The target was an HNH nuclease domain-containing protein from Pseudomonadota, possibly a single domain of it: MYNSALNKYAEYLQEGFDSDIESDVEAIMEDGYASNTEKASLLKTRIGQGNFRQKLIALWGGCAVTGYKDTSMLVASHIKPWRASSNAERLDRFNGLLLLPTLDKAFDSGLISFDAAGKVLISPLLQEPGTLGVSPDMKVKLQAEHQEYMHFHREQVFRDT

The starting design was a 92-residue minibinder: SKSAEELAREILEAAKAGDLERAKKVLEELMEYVKENGPLEFLDHLIELAQEPGNAKAIKAALEQVVGEFKDKNFRKFLFEIMLILSLFENQ

Structure prediction before any mutation:
């Protein structure tokens, strides 16, 4: 099933929250329809995404909202959604928050966002925000480079109604 | 300092010469380059070189021999990812 290089890659990978990236690597290698040049291009893109997580860990040091430090429990979350982002934007460390999983799900679903000052915006559609650990006093420390991405999130992702 | 294209060519030159000490030194420079600039421009040049017959095999063989000398887990993972890409071209 796997070639020797794929087996060695799998052997050295530590299991973690990046498992989706690893399963995508395996799927790329096993694709019977893609040329080797196409596979190499897809692998390059996935390698850049793994680098993205490491850049977010370096930038945020923990959860961007709560400060929780065990990064093995945290998700690398794009601010401008991956599908709407260019390849450059997908890899930009300022297009990301490092978040606890519950906050990541709410953010990705448009149930929370952040204003220009970094204060949380809570959708009226979010049921029982306190139960999910979402409170109106939450904020993130945004840098200037975050602002265009967060503006996109507020306008295109956030569910104001 | 060195560009992504220079790093890719120097790794190839060291690999073709069988000069593992030089390959390790260039890879140390690559590690610093990737920390500052990310991996994508280097990978573009590496993939271009790998399409020439023999190049992927030479580079992959050199990397296999030196990868264990690097202590940084993220860089070791990156080297294995490079070897995975090179495996796509080594038998062509």
């Amino acid at each position: 099933m796997y070639n020797s290089a794929l087996n060695k890659y799998a052997e050295y990978l530590q299991e973690g929250f990046d498992s989706d990236i690893e399963s995508d690597v395996e799927a790329i290698m096993e694709d019977g329809y893609a040329s080797n040049t196409e596979k190499a291009s897809l692998l390059k893109t996935r390698i850049g995404q793994g680098n993205f997580r490491q850049k977010l860990i370096a930038l945020w040091g923990g959860c961007a909202v709560t400060g929780y430090k065990d990064t093995s429990m945290l998700v690398a979350s794009h601010i401008k959604p991956w599908r709407a982002s260019s390849n450059a934007e997908r890899l930009d460390r300022f297009n990301g928050l490092l978040l606890l999983p519950t906050l990541d799900k709410a953010f990705d679903s448009g149930l929370i966002s952040f204003d220009a000052a970094g204060k949380v915006l809570i959708s009226p559609l979010l049921q029982e925000p306190g139960t999910l650990g979402v409170s109106p006093d939450m904020k993130v420390k945004l840098q200037a480079e975050h602002q265009e991405y967060m503006h996109f999130h507020r306008e295109q992702v956030f569910r104001d109604t | 300092s060195k560009s992504a294209e220079e790093l890719a060519r120097e790794i190839l030159e060291a690999a073709k010469a069988g000069d593992l000490e030089r390959a390790k030194k260039v890879l140390e420079e690559l590690m610093e380059y990737v920390k500052e600039n990310g991996p994508l421009e280097f990978l573009d040049h590496l993939i271009e070189l790998a399409q020439e017959p023999g190049n992927a095999k030479a580079i992959k063989a050199a990397l296999e021999q030196v990868v264990g000398e690097f202590k940084d887990k993220n860089f070791r993972k990156f080297l294995f990812e490079i070897m995975l890409i090179l495996s796509l071209f080594e038998n062509q």

The site was largely helical. From binder helix 3, P39, L40, L43 and I47 covered target A40, K44, I47, G48, N51 and L91, while D44 formed a salt bridge with target K44. Binder helix 5 ran from target Y9, Y12 and E22 past M29 and L43, placing its L88 against target M29, N36, K39 and A40. All structures and outcomes here were predicted by computation, and no affinity was measured.

Each round changed the best binder so far, called the reference.

## Round 1: F78L, L84F

F78L and L84F made the design less likely to bind, by the model. Binder L78 only grazed target I47, where the phenylalanine had packed. The larger F84 reached target Y12 and V25 but left L6, and binder K77 lost its salt bridge to target E22. Either change may have unsettled helix 5.

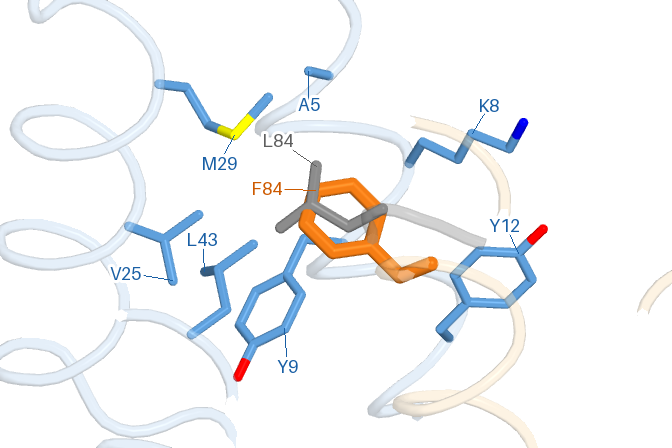
L84F, with the old side chain gray, the new one orange, and target residues including Y9, Y12 and V25 blue. Dashes in these pictures mark polar contacts in a single prediction; some don't hold up in repeat predictions, and the text doesn't count them.

## Round 2: P39H, F89A, Q92E

With P39H, F89A and Q92E, predicted binding became far less likely, and the binder could not be placed reliably. Its P39 had rested on target I47 and N51, and its F89 on target N36, T37 and A40. Disturbing these probably mattered more than altering binder Q92, which had no consistent contact.

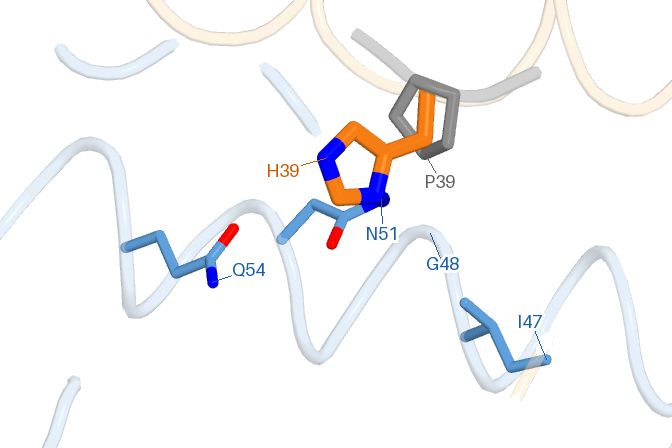
P39H beside target I47, G48, N51 and Q54.

## Round 3: G38K, L40S, K77V

The model judged G38K, L40S and K77V far less likely to bind and gave no dependable complex. Serine may have been too small and polar to replace binder L40 against target K44, G48 and L91. Valine could not keep binder K77's salt bridge, and binder K38 may have been repelled by target K55.

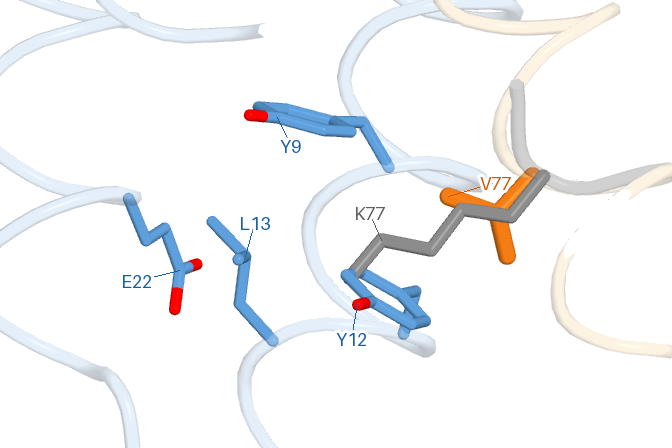
K77V with target Y9, Y12, L13 and E22.

## Round 4: L84F, L88R, Q92V

L84F, L88R and Q92V left the design far less likely to bind in the model. No reliable structure emerged to explain this. Arginine at binder position 88 was one plausible cause, bringing a positive charge to where leucine had nestled against target M29 and K39.

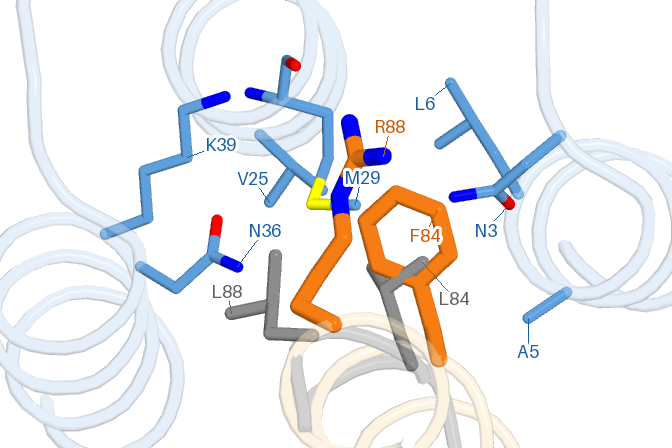
L84F and L88R laid onto the earlier design's pose, near target V25, M29, N36 and K39.

## Round 5: V34I, P39E, L88V

After V34I, P39E and L88V, binding was predicted to be less likely. Binder E39 lacked the proline's close packing, and the shorter V88 no longer reached target A40. Binder K77 and E81 gained hydrogen bonds to target N51, but binder L43 and F78 came off target I47, apparently a poor exchange.

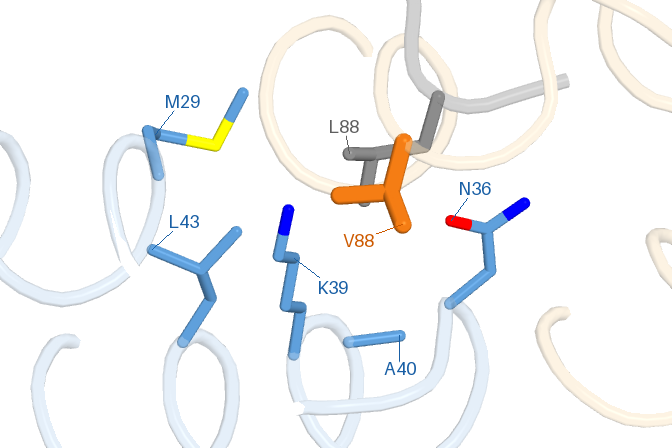
L88V among target M29, N36, K39 and A40.

## Round 6: G38N, L40V, L84G

G38N, L40V and L84G made the design more likely to bind, by the model, and all were carried into a new reference. In the binder loop, G38 had merely brushed the surface. N38 hydrogen-bonded to target N51 and the G48 backbone, and packed against target L91. Nearby, binder V34 and N37 gained backbone hydrogen bonds with target K55, and binder E36 paired with target R93.

Binder V40 kept contact with target K44 and L91 but vacated G48, perhaps making room for the asparagine. Binder G84 gave up the leucine's broad packing. The new polar network was a plausible source of the gain, although no change was tested alone.

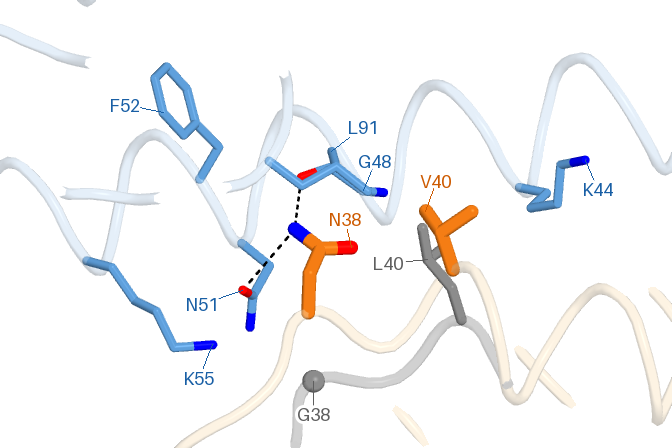
G38N and L40V with target K44, G48, N51, K55 and L91.

## Round 7: N38P, V40E

The N38P and V40E variant was modelled as far less likely to bind than the new reference. Proline cannot donate hydrogen bonds, and binder P38 retained only packing against target L91. The neighbouring links to target K55 and R93 also disappeared. Binder E40 left target L91 and touched K44 without forming a salt bridge.

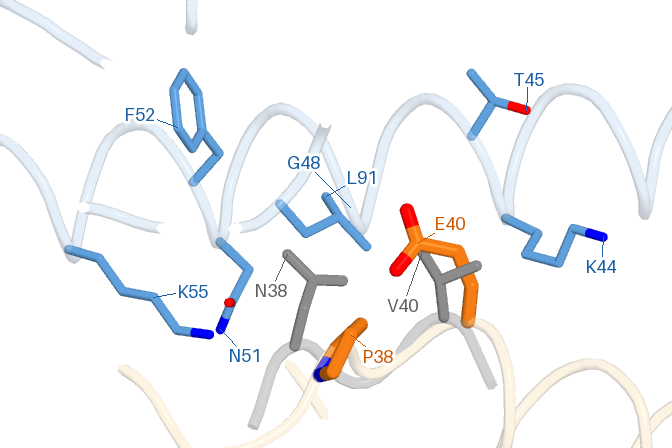
N38P and V40E near target K44, G48, N51 and L91.

## Round 8: V40L, L88I

V40L with L88I made predicted binding far less likely. Binder L40 and I88 kept their predecessors' partners, yet binder N38 lost its hold on target G48, and binder E36 its salt bridge to target R93. The longer side chain at position 40 may have crowded the asparagine.

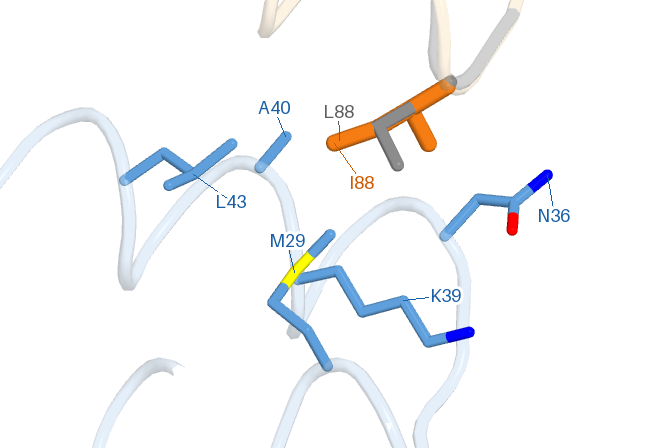
L88I among target M29, N36, K39 and A40, with the old binder laid onto the new pose.

## Round 9: E81A, S87Y

With E81A and S87Y, predicted binding became more likely, and this variant became the reference. On helix 5, binder A81 kept contact with target I47 and added I21, while binder Y87 packed against target M29, which serine had scarcely reached. Binder K77 also met target I21, and binder V34 gained a backbone hydrogen bond with target N51, though binder I47 and F89 lost some packing. Removing a charge from a hydrophobic patch, covering the methionine with a ring, or both could explain the gain.

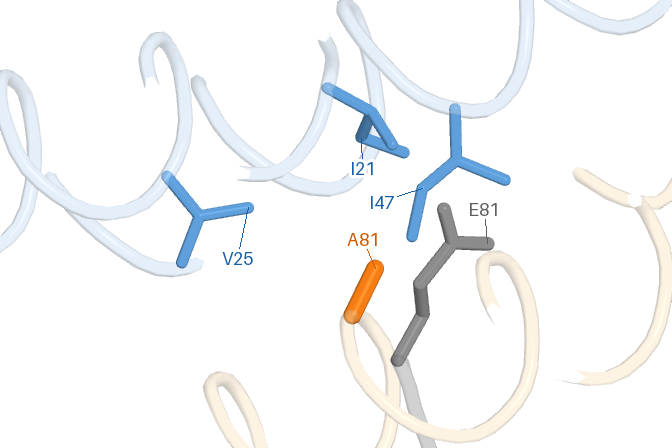
E81A with target I21, V25 and I47.

## Round 10: N38Q, L88D

N38Q and L88D produced a design far less likely to bind, by the model, with no trustworthy placement. Glutamine may have been too long to reproduce binder N38's hydrogen bonds. Aspartate at 88, short and charged, was probably a poor substitute for leucine against target M29 and A40.

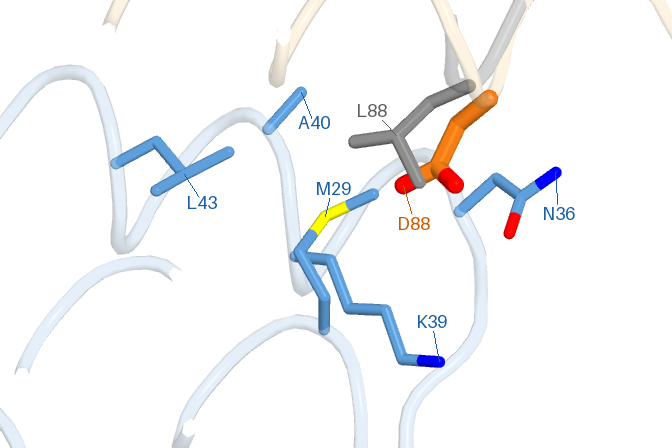
L88D laid onto the earlier design's pose, beside target M29, N36, K39 and A40.

## Round 11: N38P, P39E

Combining N38P and P39E made binding far less likely in the model, which settled on no convincing arrangement. The changes removed both the binder amide that bonded to target G48 and N51 and the adjacent ring that lay against N51. Moving the proline may also have reshaped the entry to helix 3.

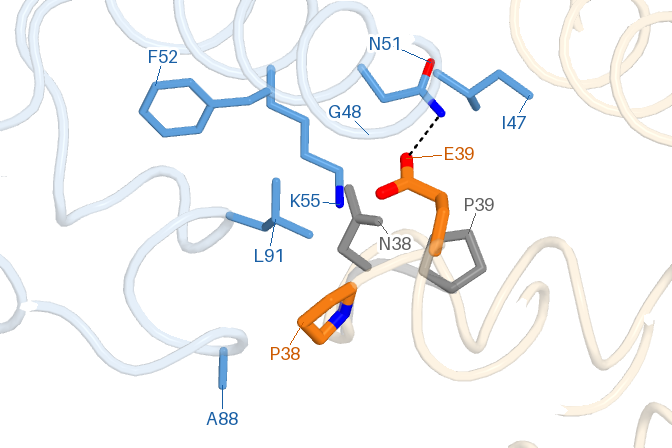
N38P and P39E near target I47, G48, N51 and L91.

## Round 12: V34A, E36R, I47S

For V34A, E36R and I47S, the model found binding far less likely. Binder A34 preserved the backbone hydrogen bonds, but R36 replaced the salt bridge to target R93 with a like charge, presumably repelling it. Binder S47 hardly reached target K44, and binder V40 lost its packing there too.

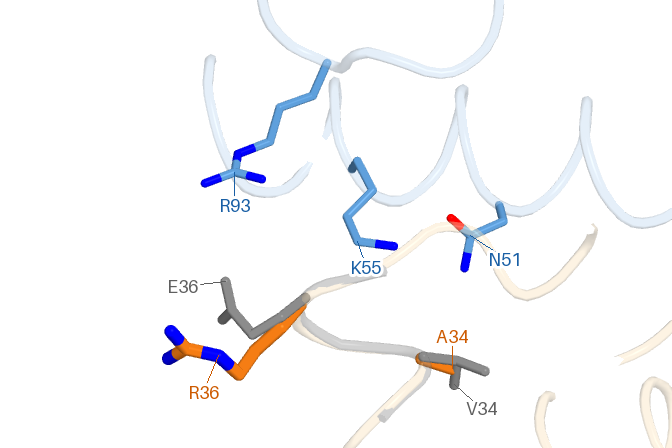
V34A and E36R with target N51, K55 and R93.

## Round 13: E36Q, P39A

A design carrying E36Q and P39A was predicted to be far less likely to bind. Neutral binder Q36 lost the pairing with target R93, and binder A39 only skimmed target N51, where proline had packed. Binder N38 also stopped packing against target G48, suggesting that its fit depended on its neighbours.

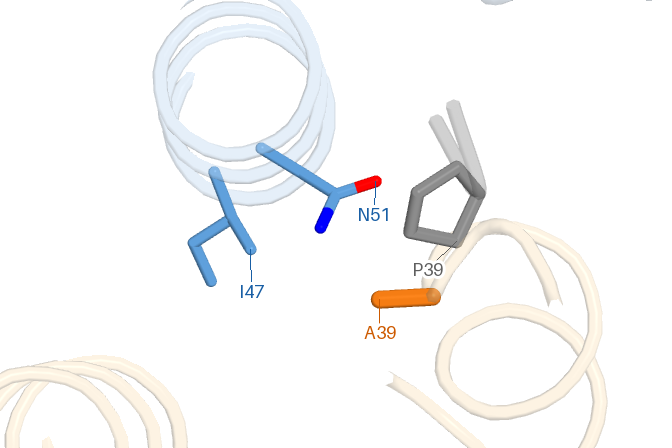
P39A beside target I47 and N51.

## Round 14: V40L, L88I

V40L and L88I, now applied to the round 9 reference, again made modelled binding far less likely. Both side chains kept their packing partners, but binder I88 lost the backbone hydrogen bond with target N36, and binder N38 its bonds to target G48 and N51. This supported the idea that leucine at 40 crowded N38, without excluding a cost from L88I.

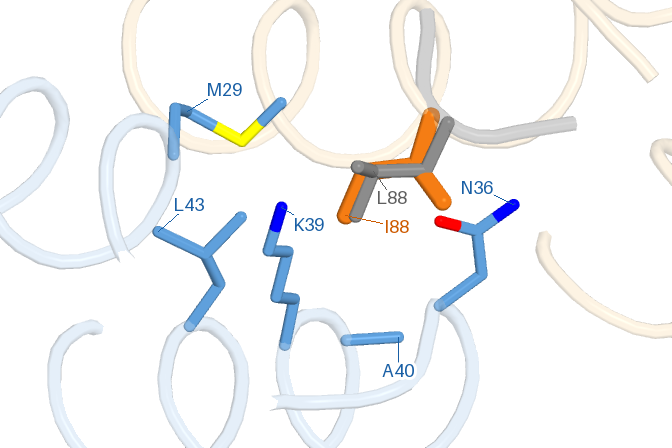
L88I with target M29, N36, K39, A40 and L43.

## Round 15: V40E, G84L

V40E and G84L left the design far less likely to bind, by the model. The binder shifted, with its L84 packing against target Y9, M29 and L43 and its F80 reaching target Y12. Meanwhile, binder V34 lost its backbone hydrogen bonds and binder N38 its bond to target G48. The added helix 5 packing apparently could not compensate.

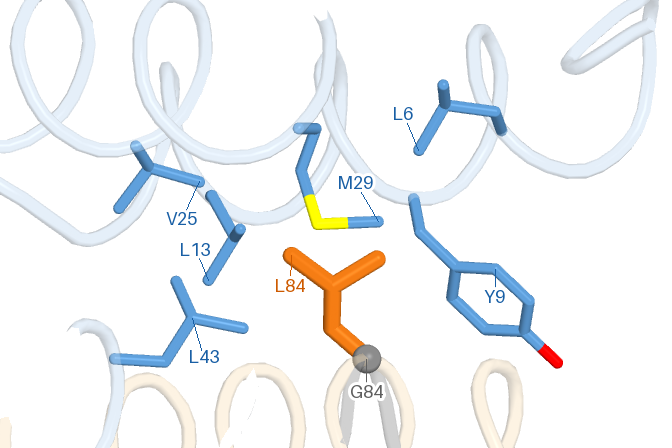
G84L near target Y9, M29 and L43, with the old binder laid onto the new pose.

## Best design and target preferences

The best design came from round 9 and carried G38N, L40V, E81A, L84G and S87Y. By the model, it was far more likely to bind than the start, and its interface was confidently predicted.

Its sequence was: SKSAEELAREILEAAKAGDLERAKKVLEELMEYVKENNPVEFLDHLIELAQEPGNAKAIKAALEQVVGEFKDKNFRKFLFAIMGILYLFENQ

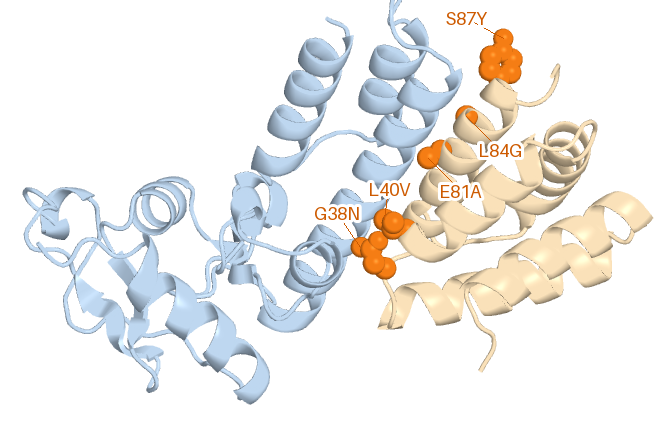
The whole final complex, with the target pale blue, the binder pale orange and side chains that differ from the start as orange spheres.

The predictions favored a polar network beside closely fitted hydrophobic packing, though changes always came in groups, so single-position preferences remained inferences. The network called for asparagine at binder 38 against target G48 and N51, an acidic residue at 36 for target R93, and backbone hydrogen bonds from binder 34 and 37 to target K55.

On binder helix 3, the favored pattern was proline at 39 and a compact valine at 40, with hydrophobic L43 and I47 and acidic D44 surrounding target K44. On helix 5, it was small residues at 81 and 84, F78 and I85 against target I47 and L43, and tyrosine at 87 and leucine at 88 over target M29.

The predictions argued against replacing binder E36, N38, P39 or L88, even with similar residues, and against leucine or glutamate at 40 once N38 was present. Designs that added bulk at 84 or charge at 88 also fared worse.